The binder covers a patch made of a short, greasy stretch of helix, an exposed strand and the loops beside them. The patch offers hydrophobic side chains to lean on, backbone groups for hydrogen bonds and an acidic side chain in one loop. It belongs to a GNAT family acetyltransferase from Nocardioides exalbidus.

Target sequence: MLAAAEHEPAVPDPDTTVDEGPVFTTSETAVTATVAGRTIGAATWTPDEEGAWLLELEVDPAWRRRSIGSKLLLEATRAARTSNVSEVVVRTAADNSAVLPLVLGSGLRGRIRMGTDDLTVRIPITPLVRSAY

The starting design, a 92-residue minibinder: HNKLSKKEKKERRIRGHAKIVAYILKRYSALTPEETFEEYPDLLQFPAEVIKRVIKELKKKPQDDESIRRQLAAAKELLKRRKERDKKEKNQ

Backbone model:
Amino acid sequence: MLAAAEHEPAVPDPDTTVDEGPVFTTSETAVTATVAGRTIGAATWTPDEEGAWLLELEVDPAWRRRSIGSKLLLEATRAARTSNVSEVVVRTAADNSAVLPLVLGSGLRGRIRMGTDDLTVRIPITPLVRSAY
Amino acid sequence: HNKLSKKEKKERRIRGHAKIVAYILKRYSALTPEETFEEYPDLLQFPAEVIKRVIKELKKKPQDDESIRRQLAAAKELLKRRKERDKKEKNQ
């Protein structure tokens, strides 16, 4: 039982580091993640003819698997909800196997549409509350 | 010739789609197949050949793992439903 003292490394309080983690900034067309002024990921959107947002999502390979993609996606869906957009659409290559896990792993629902040359994941956005008071 | 043939493109698509189906079945393996399909009815959009690939891959894994058994049961039920849908579409 040698590893019983294995830390949950409560080790070092990193209060002396400048690395505070990514900062997410949202505009009318994008949310970006930056670290020390460098963009490491972004979700950008363009409205389509039906008012859904076509979303493109990129994360710097060095920063992948650190939940940056899901944070960008969630911020984009919040922006869509605020803008009364009922659907966010991620289109990808037909053989892409990563986008749906990202959507579902972020706690979102996604509807799959398979085309000949593409795969889309359509994410329904719950509109802002319309209930009276 | 450097370009992927039509057959090679189809195989890549089958592999990618099989990974998607496998992910969904694994993520929802605590649910019954019925509950999984209610949560993700779009699973029926995947052709039978994709679902057969998933079943083949699951059968290679240890069957004493309850999660694997649940995924396999769901994949088999999905294939059954996909084949029934395919029969209806042929008859129309």

On the target, the helix supplies Leu100, Pro101 and Leu104, and the strand runs through Ile112, Arg113 and Met114. Loops add Ala94 to Ser97, Gly110, Gly115 and Thr116. The binder meets them with its first helix and the segment from Tyr40 to Phe46.

All structures and binding outcomes here are computational estimates, and none has been measured. Each mutant is built from, and compared with, the best design so far: the incumbent. Mutations are always in the binder.

The binder's Phe46 sits in a loop, resting against the target's Ile112 and Met114. What does p.Phe46Tyr do to the strength of the complex?

Result: It is predicted to weaken it greatly. The mutant cannot be placed reliably on the target. Tyrosine adds only a hydroxyl, so this hydrophobic spot may have little tolerance for extra length or polarity.

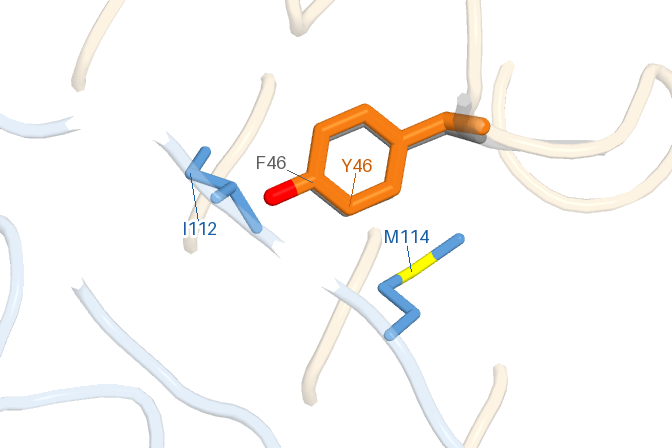
Close-up of p.Phe46Tyr laid onto the earlier design's pose, with the old side chain gray, the new one orange and the target's Ile112 and Met114 blue. Each close-up shows one of several predicted models, with close polar atoms joined by dashes; the discussion ignores those that don't recur across predictions.

In the binder's first helix, Arg12 forms a salt bridge with target Asp95, Ile20 touches Ser97 and Leu100, and Arg27 lies against Leu104 and hydrogen-bonds to its backbone. Do p.Arg12Thr, p.Ile20Val and p.Arg27Leu together reduce binding?

Result: Yes, they reduce predicted binding. No dependable bound structure emerges. Removing two positive charges and trimming a hydrophobic side chain could all contribute, but the effects cannot be separated here.

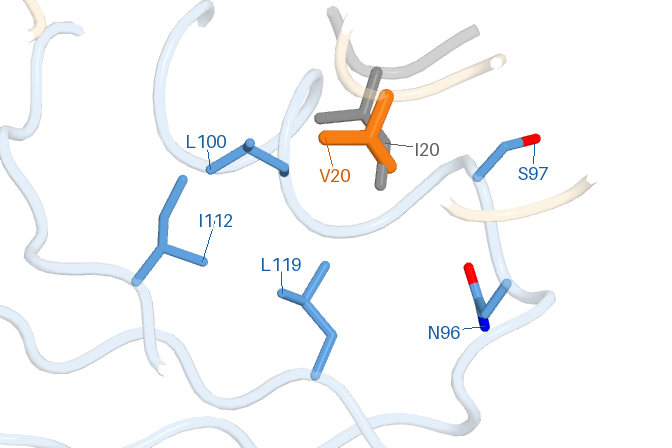
The p.Ile20Val mutation beside target Asn96, Ser97, Leu100, Ile112 and Leu119.

Asp42, in the binder's third helix, touches target Arg111 and Ile112 and hydrogen-bonds to the Ile112 backbone. Would you expect p.Asp42Asn to destabilise the complex?

Result: Yes, the complex is likely destabilised. Its geometry is too uncertain to read contacts from. Asparagine is similar in size but neutral, which suggests that a negative charge helps beside the target's arginines.

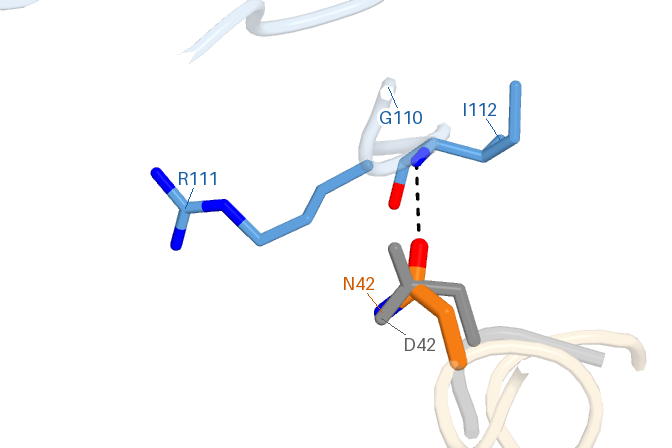
The p.Asp42Asn mutation with target Gly110, Arg111 and Ile112.

An aromatic ring can also replace that aspartate next to target Arg111 and Ile112. Is p.Asp42Tyr expected to keep, gain or lose binding?

Result: It is likely to lose binding, by a wide margin. Again the binder finds no convincing placement. Tyrosine removes the charge and may also crowd the target's strand.

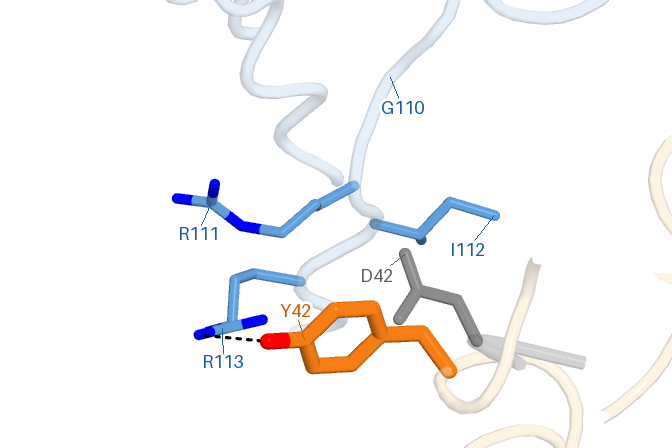
The p.Asp42Tyr mutation with target Gly110, Arg111, Ile112 and Arg113.

Back in the binder's loop, p.Phe46Leu exchanges the ring lying on target Ile112 and Met114 for a smaller, branched side chain. What does it do to affinity?

Result: It raises predicted affinity, and this mutant becomes the incumbent. Leu46 touches only Met114, while binder Arg13 gains a contact with target Thr116. Binder Asp42 loses its hydrogen bond to the Ile112 backbone, and Gln45 loses those to Ile112 and Met114. A compact hydrophobic residue may let the binder settle more comfortably, although the contacts alone do not explain the gain.

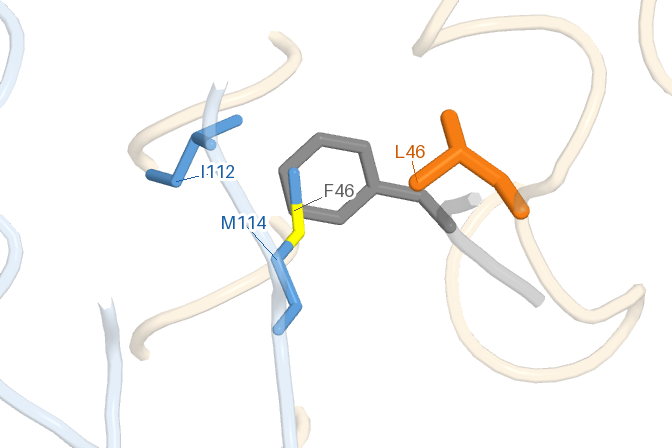
The p.Phe46Leu mutation with target Ile112 and Met114.

The binder's Arg12 pairs its positive charge with target Asp95. Does p.Arg12Ile disrupt association with the target?

Result: Yes, modelled association is weakened. Ile12 still touches Asp95 but cannot form a salt bridge. Hydrogen bonds appear from binder Arg13 and Asp42 to the backbones of target Thr116 and Ile112, respectively, yet apparently do not make up for the lost charge pair.

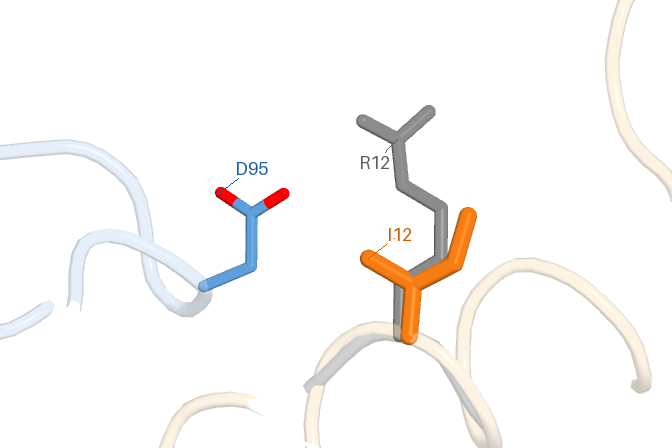
The p.Arg12Ile mutation beside target Asp95.

Tyr40, in a binder loop, leans on target Leu100 and Ile112 and hydrogen-bonds to the Gly110 backbone. What does p.Tyr40Ser do to the strength of the complex?

Result: It weakens the computed complex sharply, leaving no trustworthy bound arrangement. Serine keeps a hydroxyl but is probably too short to deliver it, or to span the target's helix and strand as the ring does.

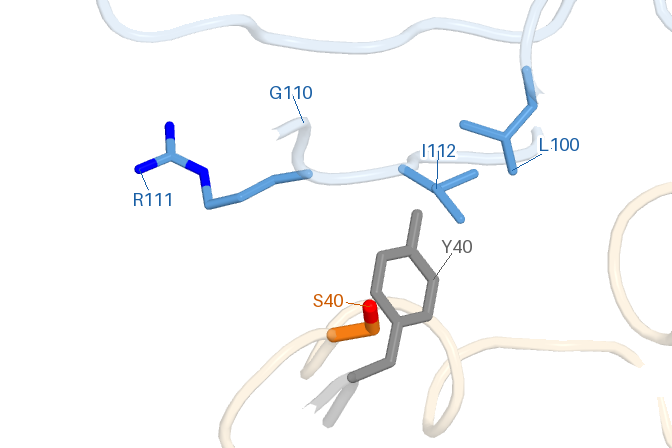
The p.Tyr40Ser mutation with target Leu100, Gly110, Arg111 and Ile112.

His17, on the binder's first helix, touches target Met114 and hydrogen-bonds to the Ala94 backbone. Does p.His17Gln reduce binding?

Result: No, it increases predicted binding, and joins p.Phe46Leu in the incumbent. Gln17 keeps the Met114 contact and bonds to the backbone of target Gly115 instead of Ala94. Its flexible amide, both a donor and an acceptor, may better match the backbone at the strand's end.

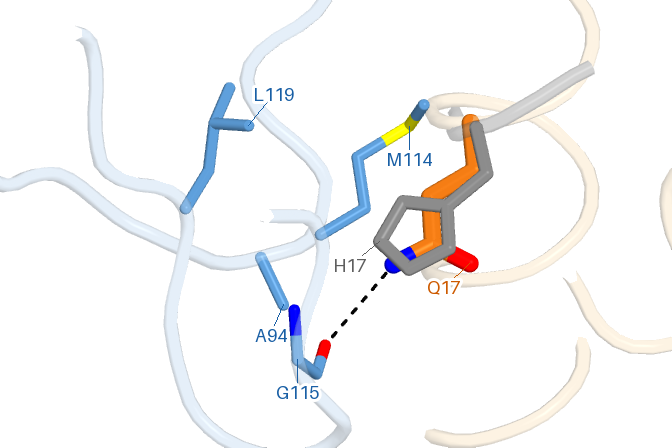
The p.His17Gln mutation among target Ala94, Met114, Gly115 and Leu119.

Farther along that binder helix, Arg27 reaches target Leu104, both touching it and bonding to its backbone. Would you expect p.Arg27Val to destabilise the complex?

Result: Yes, the complex is predicted to be less stable. Val27 makes no lasting contact with the target, presumably because it lacks arginine's reach and its hydrogen-bonding tip.

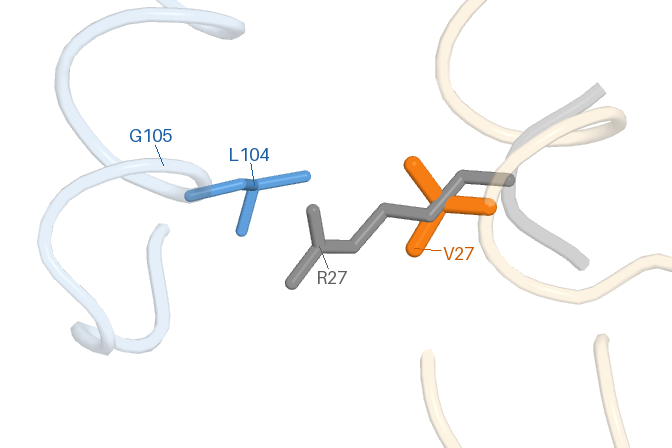
The p.Arg27Val mutation with target Leu104 and Gly105.

Lys10 is also in the binder's first helix but has no persistent partner on the target. Is p.Lys10Arg expected to keep, gain or lose binding?

Result: It is likely to keep about the same binding, so the incumbent stays. Arg10 finds no partner either, though binder Val21 picks up a contact with target Met114. Swapping like charges outside the interface seems to matter little.

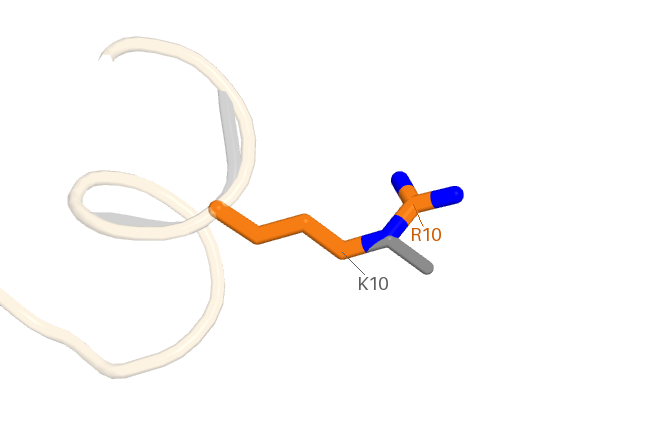
The p.Lys10Arg mutation, with no target residue near enough to draw.

The binder's Pro47 lies in a loop, Lys52 in its fourth helix and Arg85 in its fifth, and none consistently touches the target. What do p.Pro47Glu, p.Lys52Glu and p.Arg85Gln together do to affinity?

Result: They raise computed affinity, and all three enter the incumbent. The new residues do not engage the target either, but the interface shifts. Binder Arg12 now nestles against Asp95, Gln17 bonds to the Met114 backbone and Ile20 reaches Ile112, while Tyr23 lets go of target Leu104. A lower positive charge might suit the arginine-bearing target, or the loop might relax without proline. No single mutation can take the credit.

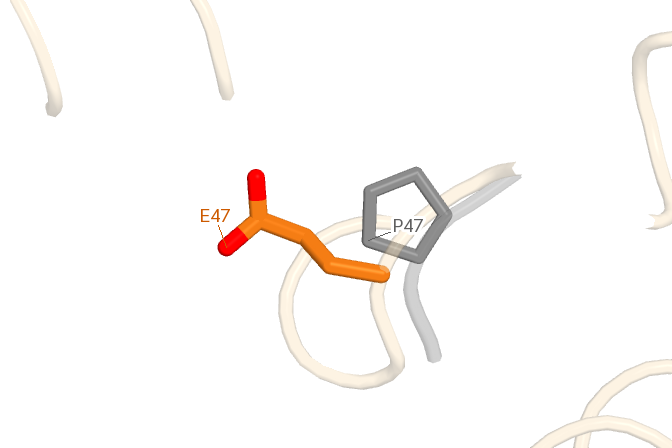
The p.Pro47Glu mutation, with no target residue within drawing range.

In this incumbent, binder Tyr40 touches only target Ile112. Does p.Tyr40Leu disrupt association?

Result: Yes, association is predicted to be severely disrupted, and no reliable docked structure remains. With serine and leucine both faring badly, neither a hydroxyl nor hydrophobicity alone seems enough. The long, flat shape of tyrosine probably matters.

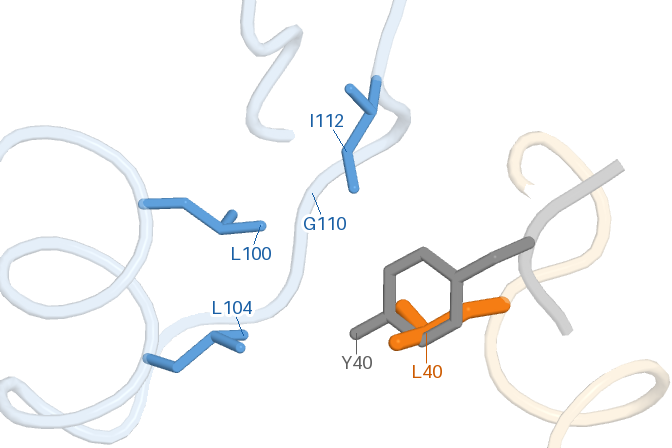
The p.Tyr40Leu mutation with target Leu100, Leu104, Gly110 and Ile112.

Arg13, in the binder's first helix, lies against Ala94 and Thr116 in the target's loops. What does p.Arg13Lys do to the strength of the complex?

Result: It greatly weakens the modelled complex. Lys13 keeps the Ala94 contact and bonds to the backbones of target Gly115 and Thr116. Binder Tyr40 regains Leu104 and Asp42 bonds to Ile112, but Gln17 loses its bonds to target Met114 and Gly115, and Ile20 trades Ile112 for Leu100. Lysine may draw Gly115 away from Gln17, so conserving charge does not conserve the interface.

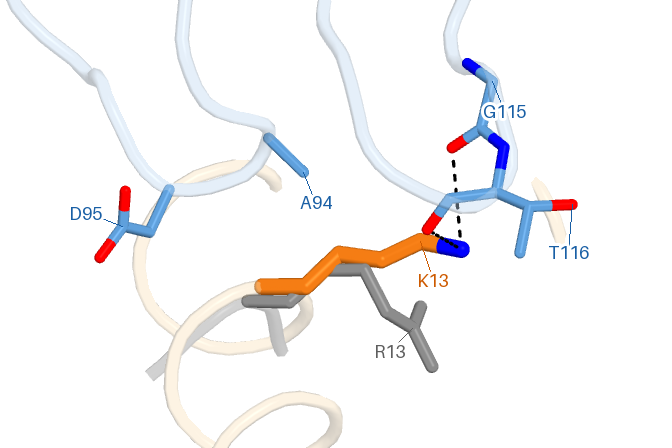
The p.Arg13Lys mutation with target Ala94, Asp95, Gly115 and Thr116.

The binder's Asp42 now touches target Ile112 and Arg113 and hydrogen-bonds to the Met114 backbone. Does p.Asp42Glu reduce binding?

Result: Yes, predicted binding falls. Glu42 shifts along the target to touch Arg111 and Ile112 and bond to the Ile112 backbone. Binder Gln17 exchanges its Met114 bond for one to Ala94, while Ile20 and Val21 gain contacts with target Leu100 and Met114, respectively. Taken with the asparagine and tyrosine mutants, this suggests that the position needs both a negative charge and a short side chain.

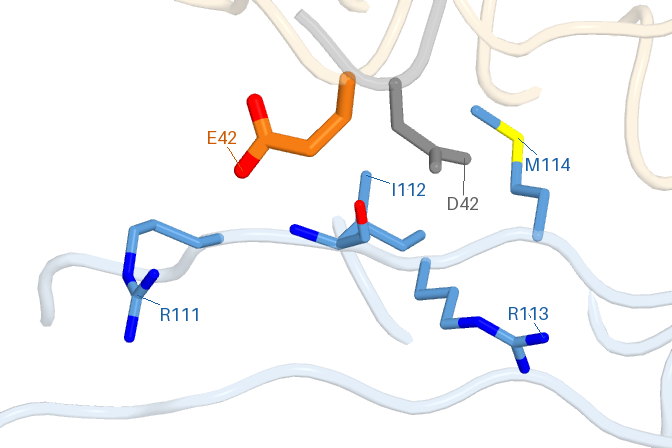
The p.Asp42Glu mutation along target Arg111, Ile112, Arg113 and Met114.

Lys19 sits within the binder's first helix and touches target Ser97. Would you expect p.Lys19Pro to destabilise the complex?

Result: Yes, the complex is likely destabilised, and badly. The binder's position becomes uncertain. Proline lacks the backbone NH that a helix needs, so it probably distorts the element carrying most of the interface.

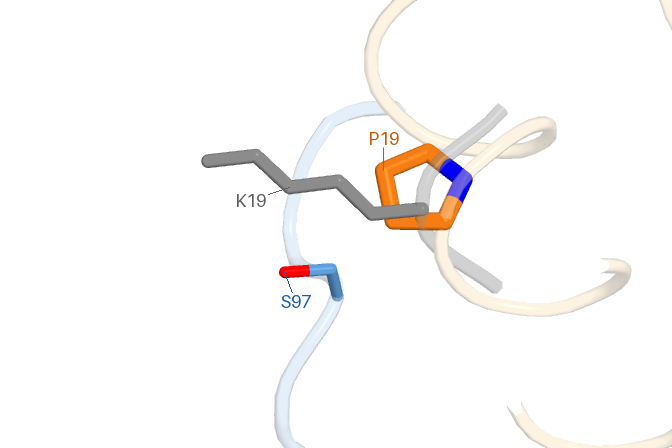
The p.Lys19Pro mutation beside target Ser97.

With p.Arg13Phe, a ring replaces the binder arginine that contacts target Ala94 and Thr116. Is this mutant expected to keep, gain or lose binding?

Result: It is predicted to lose a great deal. Phe13 touches the same residues, and binder Arg27 recovers its bond to the Leu104 backbone. As with lysine, however, binder Gln17 loses its bonds to Met114 and Gly115, and Ile20 leaves target Ile112. Arginine may therefore help hold its neighbours in place against the strand.

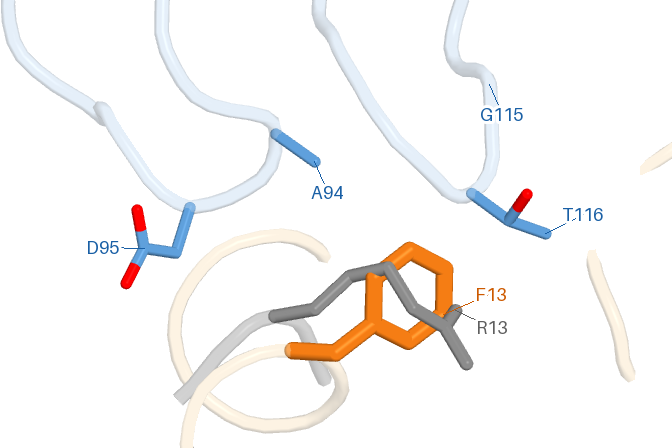
The p.Arg13Phe mutation with target Ala94, Asp95, Gly115 and Thr116.

Where binder Lys19 meets target Ser97, p.Lys19Arg substitutes another long, positive side chain. What does it do to affinity?

Result: It leaves predicted affinity about unchanged and is not carried forward. Arg19 touches Ser97 as lysine does, and both residues suit a helix, which probably explains the tolerance.

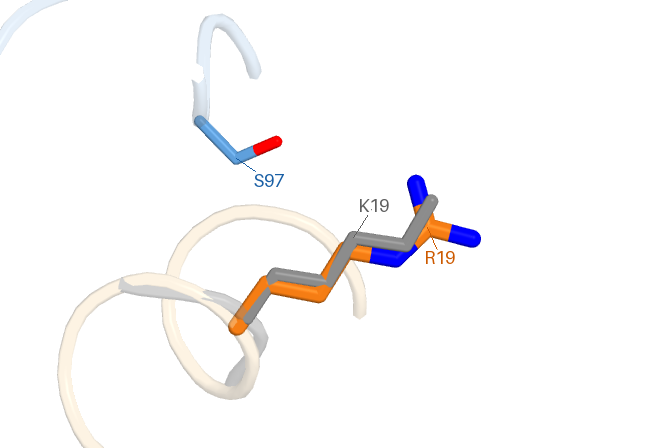
The p.Lys19Arg mutation beside target Ser97.

The best design overall carries p.His17Gln, p.Phe46Leu, p.Pro47Glu, p.Lys52Glu and p.Arg85Gln. It is predicted to bind far better than the starting design, and its interface is modelled with confidence.

Final sequence: HNKLSKKEKKERRIRGQAKIVAYILKRYSALTPEETFEEYPDLLQLEAEVIERVIKELKKKPQDDESIRRQLAAAKELLKRRKEQDKKEKNQ

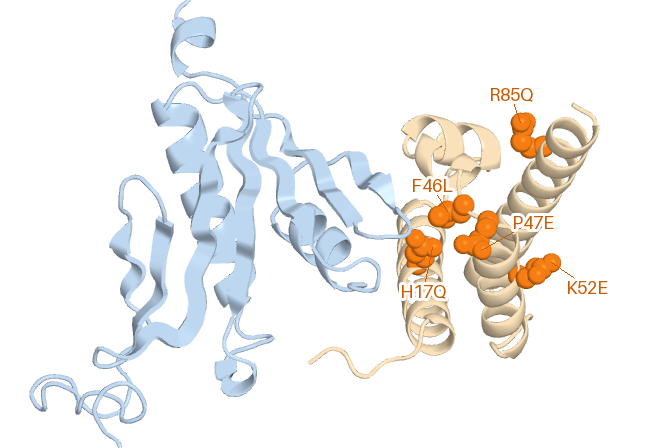
The whole final complex, with the target pale blue, the binder pale orange and the side chains that differ from the start as orange spheres.

Against this target, the predictions favor a binder that hydrogen-bonds to the backbone at Met114 and Gly115 while covering the hydrophobic side chains nearby. Those bonds come from a flexible amide at binder position 17 and a short acid at 42. The cover comes from tyrosine at 40, a compact leucine at 46, and the binder's Ile20, Tyr23 and Ile24, though those three are never changed on their own.

The predictions also favor arginine at binder positions 12, 13 and 27: the first pairs with target Asp95, the second lies against Ala94 and Thr116, and the third reaches Leu104. Lysine and arginine serve equally at 10 and 19, while Glu47, Glu52 and Gln85 are supported only as a set. The changes to avoid are proline within the first helix, tyrosine at 46, loss of the ring at 40, and even conservative-looking swaps at 13 and 42, where new contacts can come at the expense of Gln17's hold on the strand.